Client: The target is a J domain-containing protein from Marinoscillum.

Target sequence: MNLRAYLIGKKIDPDRLKSNESDLYKSFNIIFSQMHPDSFTAQKLFLINKLRRKYRLEKEPEENAVKQVKKVKPKIVPRLK

Starting nanobody, numbered sequentially: QVQLQESGGGLVQAGGSLRLSCAASGGISKILIMAWFRQAPGKAREFAAGILVINGATDYEDSVKGRFTISRDNAKNTMYLQMNSLKPEDTAVYYCAALEPNSDADPLEPESYAYWGKGTQVTVSS

Structure prediction before any mutation:
Amino acid sequence: MNLRAYLIGKKIDPDRLKSNESDLYKSFNIIFSQMHPDSFTAQKLFLINKLRRKYRLEKEPEENAVKQVKKVKPKIVPRLK
Amino acid sequence: QVQLQESGGGLVQAGGSLRLSCAASGGISKILIMAWFRQAPGKAREFAAGILVINGATDYEDSVKGRFTISRDNAKNTMYLQMNSLKPEDTAVYYCAALEPNSDADPLEPESYAYWGKGTQVTVSS
């Protein structure tokens, strides 16, 4: 599993994290490659939780039977801490 | 199962200090986080401070940063909360809590914690 897939599984938007926390993201790539994902999570649980609250993954509903072509969509709603 | 016992609460003047203790016993090898929550009169139980057992990393609620210090004695399986520069708004029942490994847990939420002490009253008079 790579870091991007890990972050998605934790409901963290990897693109927002990379853009806003580029040095942290680089550090995560190095550290994540050196340990099991469960160990990475356990050692950083407070930080992972903070990042999830700050950069929450917002996914488009891909499984909806009806295409959502309406332009009035839920924009990214800021979810502060 | 894990048992948690708090001690060290009491009455103190504003600006004073207290040290809370939480002794853990039982199946403690499965604990990932030990934390202090507090519940002020008329308010919800809220995260105050926590420590990762595996590496000692800590987190604090913003209103206690710089005043409270959480620590743990691994040999005694005891967690401490040193509370300095106490204010009347720190008045609350303080609960020791323990969280088991759960990769989706939110360690700031009381619902994530499987084990709880009975609580110890801290009262800060002005």

Consultant: All structures and binding effects here are predictions, with no binder made or measured.

Client: The first round edits the binder's CDR3, A to P at position 105. What happens?

Consultant: A105 only grazes target L45 and R52. The variant ranks worse, so the starting design remains the parent sequence. Proline packs against L45, while binder L52 gains contact with target Q43 and binder D104 pairs with target R52. These gains don't explain the decline.

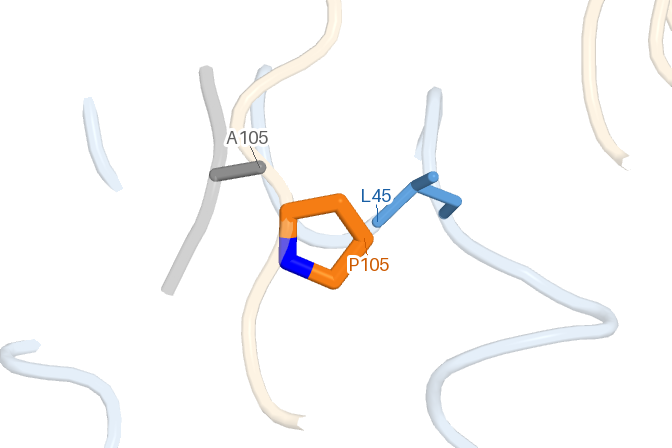
A to P at position 105 beside target L45, with the old side chain gray, the new one orange and target residues blue. Only one of the repeated predictions is pictured each time, with dashes for its possible hydrogen bonds; the discussion ignores those that don't recur across predictions.

Client: What about I to V at position 51, L to D at 52 and L to V at 99?

Consultant: In CDR2, L52 rests on target F46, which I51 brushes; L99 in CDR3 brushes target L45. Predicted affinity decreases sharply, and the edits are dropped. No reliable pose emerges. Placing a charge against F46 may be costly, though that edit isn't isolated.

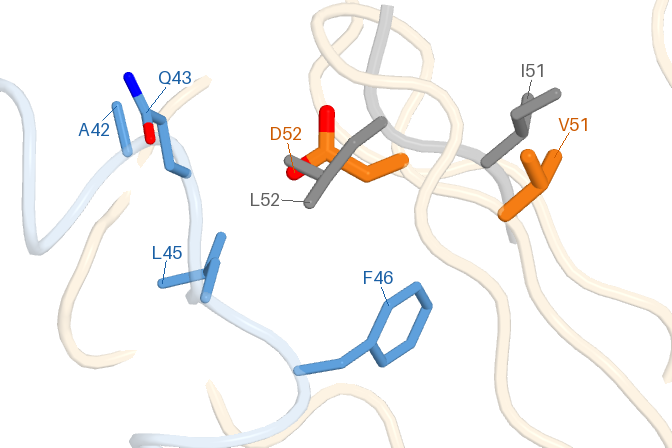
L to D at position 52 and I to V at 51, near target L45 and F46.

Client: Next come I to V at position 33, S to D at 103 and D to V at 104.

Consultant: I33 in CDR1 packs against target L45 and F46. In CDR3, S103 makes a backbone hydrogen bond to target K10, and D104 forms a salt bridge with it. The combination ranks better and becomes the parent sequence. V33 keeps F46, binder L32 picks up L45, and D103 preserves the hydrogen bond. V104 gives up the bridge and just skims target G9, so that bridge seems dispensable.

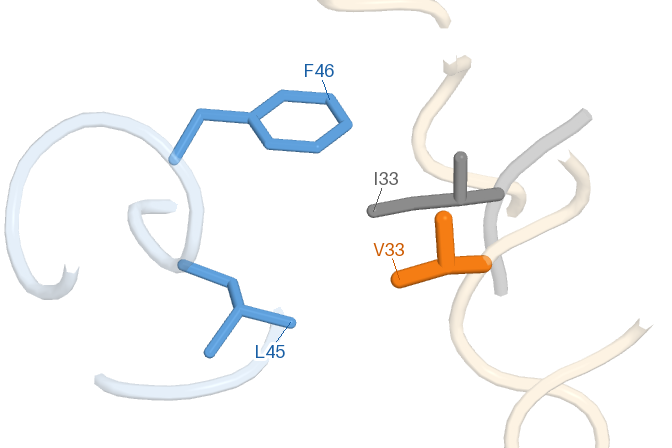
I to V at position 33, with target L45 and F46.

Client: And I to V at position 31, with E to S at 111?

Consultant: Neither I31 in CDR1 nor E111 in CDR3 has a lasting target contact. The pair is predicted to improve binding and is carried forward. The replacements make no lasting contact either, leaving the gain unexplained.

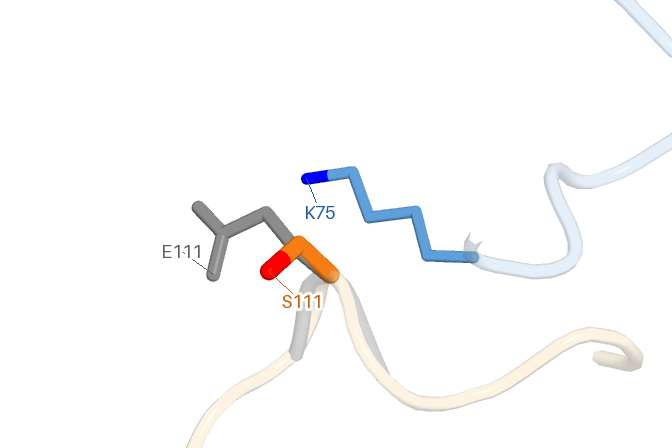
E to S at position 111 near target K75, with the old binder overlaid on the new pose.

Client: How do I to H at position 54, D to N at 103 and L to T at 108 fare?

Consultant: I54 in CDR2 lies against target A42 and Q43. In CDR3, D103 has its backbone bond to K10, and L108 leans on target R53. This is expected to be a much weaker binder, so the parent sequence stays. N103 keeps the bond and T108 hydrogen-bonds to R53, but H54 hardly reaches A42, the pose moves, and binder E109 loses its salt bridge to R53. Polar replacements may poorly reproduce the nonpolar packing.

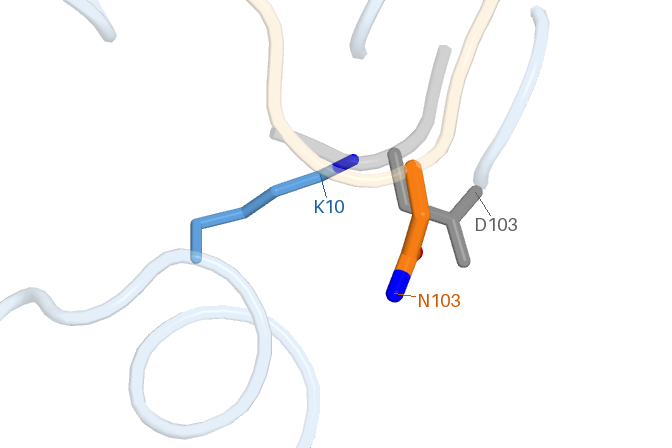
D to N at position 103 beside target K10, with the old binder overlaid on the new pose.

Client: Consider L to V at position 52, A to Y at 57 and A to Q at 105.

Consultant: L52 packs against target Q43 and F46, A57 in CDR2 grazes F46, and A105 makes a backbone hydrogen bond to target R52. The variant ranks far worse and is set aside. Without a dependable pose, lost reach at 52 and crowding at 57 or 105 are only guesses.

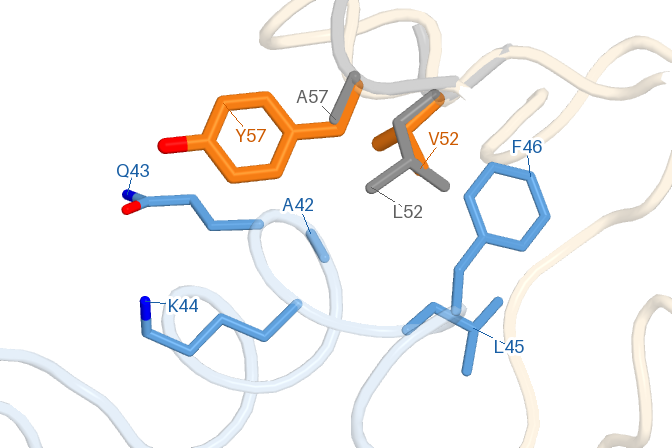
L to V at position 52 and A to Y at 57, overlaid on the earlier pose near target Q43 and F46.

Client: What does A to P at position 105 do in the current parent sequence?

Consultant: A105 still has its backbone bond to target R52. Predicted affinity increases, and the edit is kept. Proline retains the bond and packs against target L45, while binder V104 settles against R52. Since the same edit ranks worse in the starting design, its value evidently depends on context. Its rigid ring may suit the loop better with the new residues at 103 and 104.

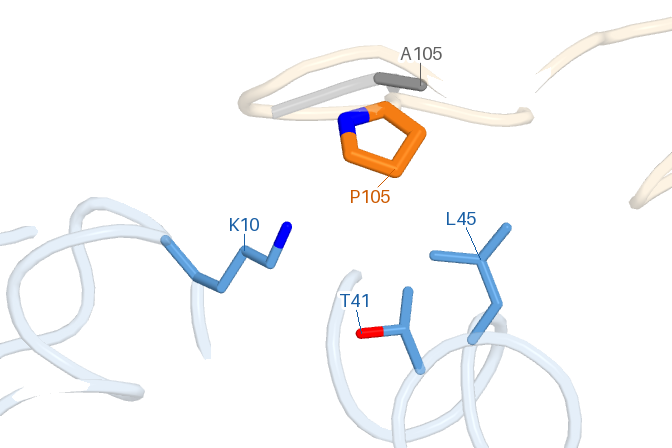
A to P at position 105, with target K10, T41 and L45.

Client: What about I to T at position 28?

Consultant: I28 in CDR1 makes no persistent target contact. The variant ranks about the same, and the parent sequence stands. Threonine makes none either, which probably explains the indifference.

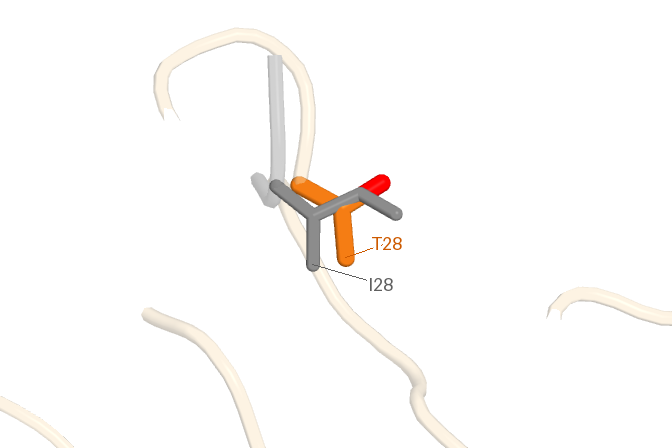
I to T at position 28, with no target residue close enough to draw.

Client: Then L to I at position 52 and D to E at 59?

Consultant: L52 touches target Q43 and F46; D59, also in CDR2, packs against F46 and forms a salt bridge with target K50. The edits are predicted to impair binding and aren't kept. E59 preserves both interactions, and binder framework residue F47 gains contact with F46. However, I52 loses Q43, and binder L32 loses target A42. Isoleucine's branching near the backbone may fit less well, though E59 could contribute.

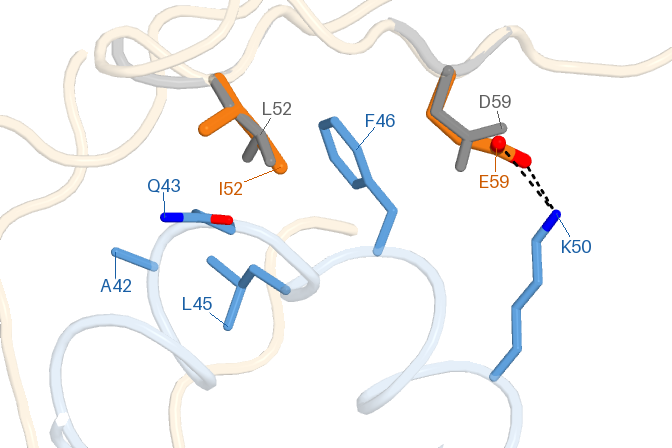
L to I at position 52 and D to E at 59 near target Q43, F46 and K50, with the old binder overlaid on the new pose.

Client: How about L to H at position 32?

Consultant: L32 in CDR1 nestles against target A42 and L45. With histidine, the design is expected to be a far weaker binder, so leucine stays. H32 holds no stable contact, and binder P107 loses L45, although binder L52 picks it up. This nonpolar helical patch apparently prefers an aliphatic side chain to a polar ring.

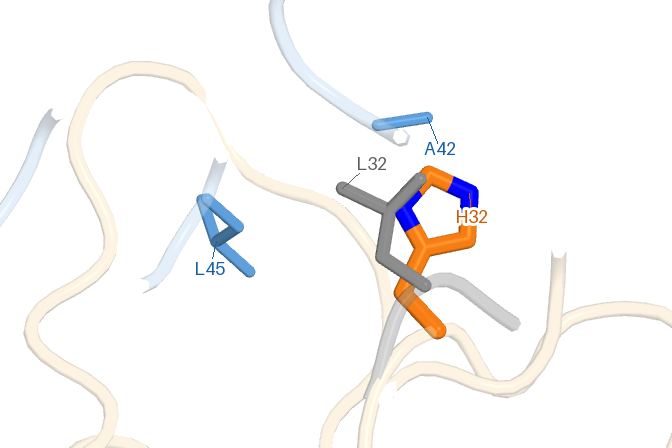
L to H at position 32, with target A42 and L45.

Client: Now take N to T at position 55, T to V at 58 and V to P at 104.

Consultant: In CDR2, N55 hydrogen-bonds to the backbone of target Q43, and T58 skims F46. V104 packs against target K11 and R52. Predicted affinity decreases steeply, and nothing is adopted. T55 touches Q43 without the bond, V58 still skims F46, and P104 keeps only R52. Binder L52 trades Q43 for L45, and binder I54 loses A42 and Q43. The missing bond may loosen CDR2.

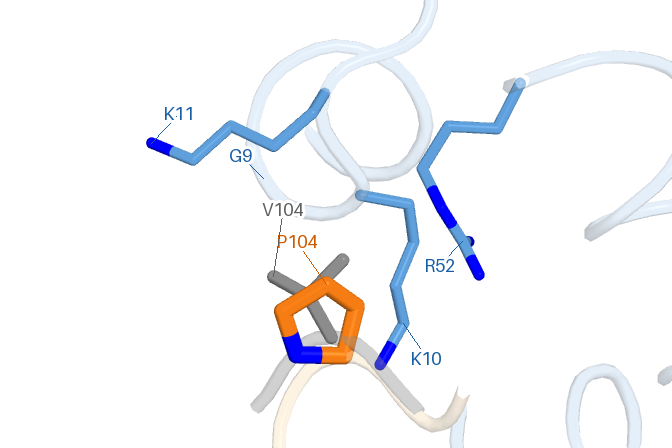
V to P at position 104, with target K11 and R52.

Client: And V to I at position 33, with N to S at 55?

Consultant: V33 rests on target F46, and N55 bonds to the Q43 backbone. This pair ranks much worse and is discarded. I33 and binder L52 both reach target L45, but S55 merely brushes A42 and Q43, and binder I54 again loses both. That repeated loss suggests asparagine anchors the loop with a reach that serine and threonine lack, though neither replacement appears alone.

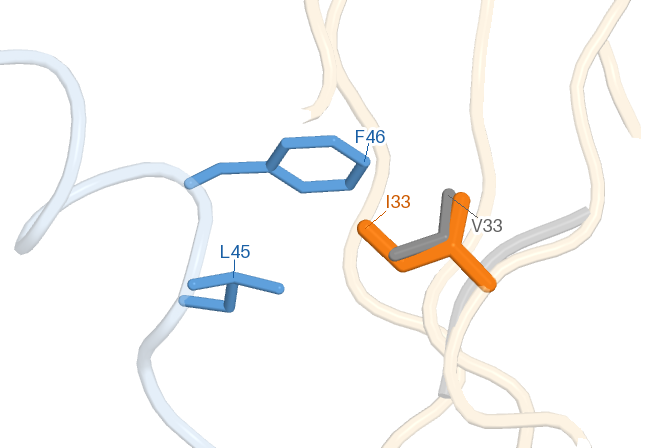
V to I at position 33, with target L45 and F46.

Client: What happens with N to R at position 102?

Consultant: N102 in CDR3 has only glancing contact with target K10. Predicted affinity is essentially unchanged, so the parent sequence is retained. Arginine is just as peripheral, probably too loosely engaged for its charge to matter.

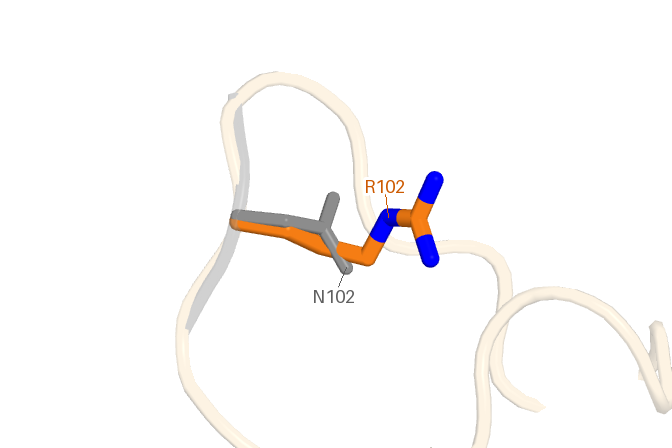
N to R at position 102, with no target residue near enough to draw.

Client: Next are V to W at position 104, P to A at 107 and S to D at 112.

Consultant: All lie in CDR3. V104 packs against target K11 and R52, P107 against L45, F46 and N49, and S112 has no regular partner. The result is expected to be a stronger binder and becomes the parent sequence. W104 spreads across target K10, K11, R52, R56 and K73, while D112 forms salt bridges with K73 and R79. A107 keeps F46, and both it and P105 make backbone hydrogen bonds to N49, as binder D106 loses its bond there. An aromatic ring and an acid plausibly suit these long, positive side chains, but no edit can be credited alone.

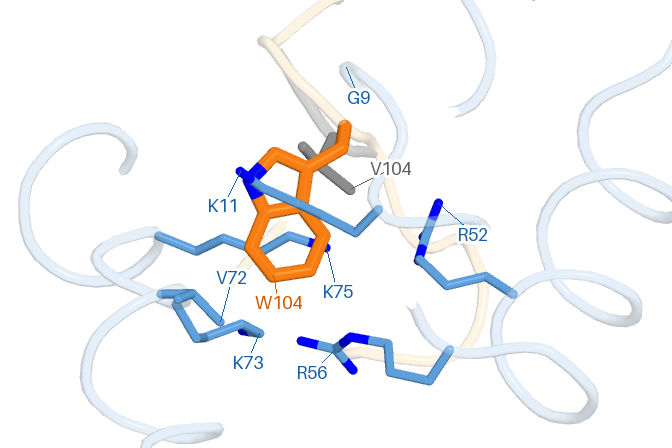
V to W at position 104 among target K11, R52, R56 and K73, with the old binder overlaid on the new pose.

Client: What about D to Y at position 106?

Consultant: D106 in CDR3 forms a salt bridge with target R53. The edit is predicted to impair binding severely and is rejected. Tyrosine packs against target R52 and makes a backbone bond to N49, but the bridge disappears and the pose shifts. Binder I54 loses A42, W104 loses R52, and P105 loses its N49 bond. Lost charge and added bulk probably both matter.

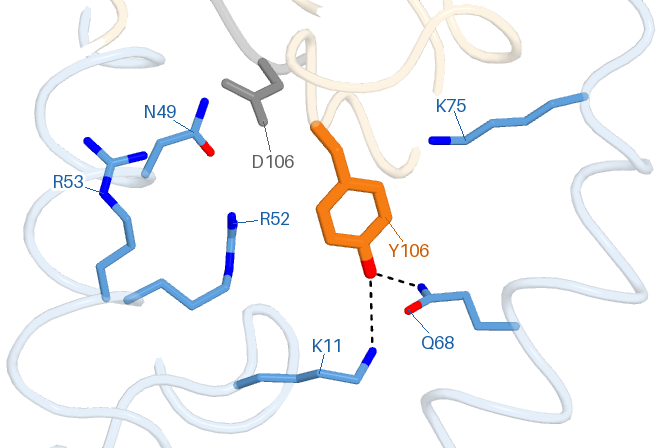
D to Y at position 106, with target N49, R52 and R53.

Client: How do L to K at position 52, I to V at 54 and S to Q at 111 compare?

Consultant: L52 covers target Q43, L45 and F46, I54 sits on A42 and Q43, and S111 grazes R79. The variant ranks far worse, leaving the parent sequence in place. No trustworthy pose is found. Lysine may put charge on the nonpolar patch, but the other edits could share the blame.

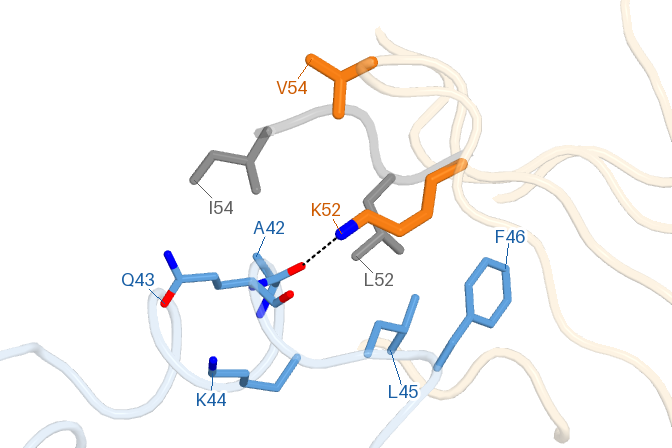
L to K at position 52 and I to V at 54, near target A42, Q43, L45 and F46.

Client: And N to W at position 102, P to W at 105 and D to E at 106?

Consultant: N102 brushes target K10 and R79. P105 packs against L45 with backbone bonds to N49 and R52, and D106 pairs with R53. Predicted affinity decreases greatly, so these aren't kept. The pose is too uncertain to interpret, though tryptophan might crowd proline's site.

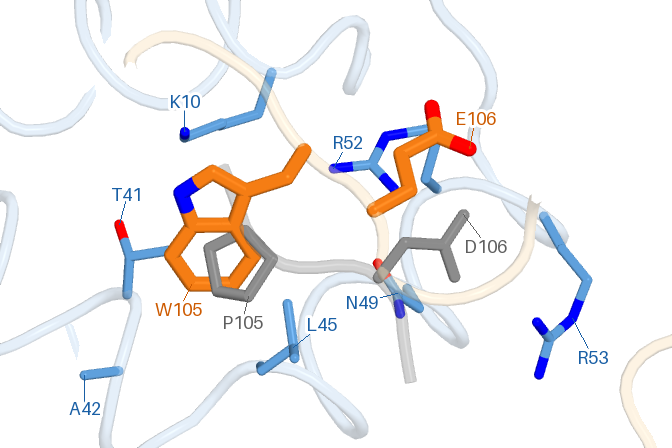
P to W at position 105 and D to E at 106, near target L45, N49, R52 and R53.

Client: Which design is best overall?

Consultant: The one from the round introducing W104. It ranks far better than the start, with a confidently predicted interface, and carries the new residues V31, V33, D103, W104, P105, A107, S111 and D112.

Final sequence: QVQLQESGGGLVQAGGSLRLSCAASGGISKVLVMAWFRQAPGKAREFAAGILVINGATDYEDSVKGRFTISRDNAKNTMYLQMNSLKPEDTAVYYCAALEPNDWPDALEPSDYAYWGKGTQVTVSS

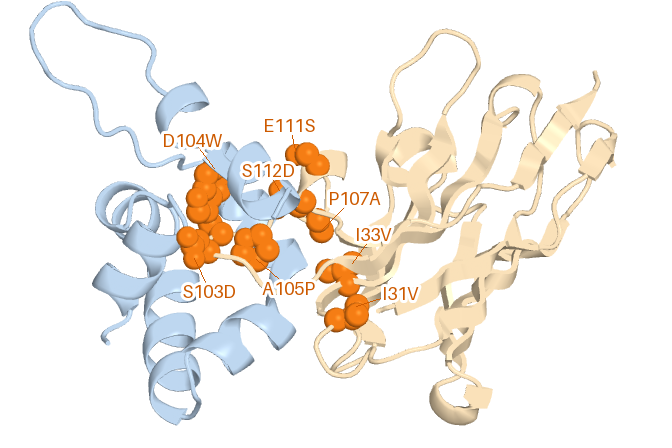
The final complex, with the target pale blue, the binder pale orange and side chains differing from the start as orange spheres.

Client: So what does this target want from a binder?

Consultant: The predictions favor aliphatic side chains over the target's helical patch of A42, Q43, L45 and F46, supplied by binder L32, V33, L52 and I54. Beside them, binder N55 bonds to the Q43 backbone.

On the target's basic surface, they favor binder acids: D59 facing K50, D106 facing R53, and D112 facing K73 and R79. Binder W104 lies among lysines and arginines, L108 packs against R53, and compact P105 and A107 make backbone bonds to N49, with proline's benefit depending on context.

The clearest things to avoid are histidine at binder position 32 and tyrosine at 106, each heavily penalized alone. Replacing L52, I54 or N55 also looks risky, though that evidence comes only from combined edits.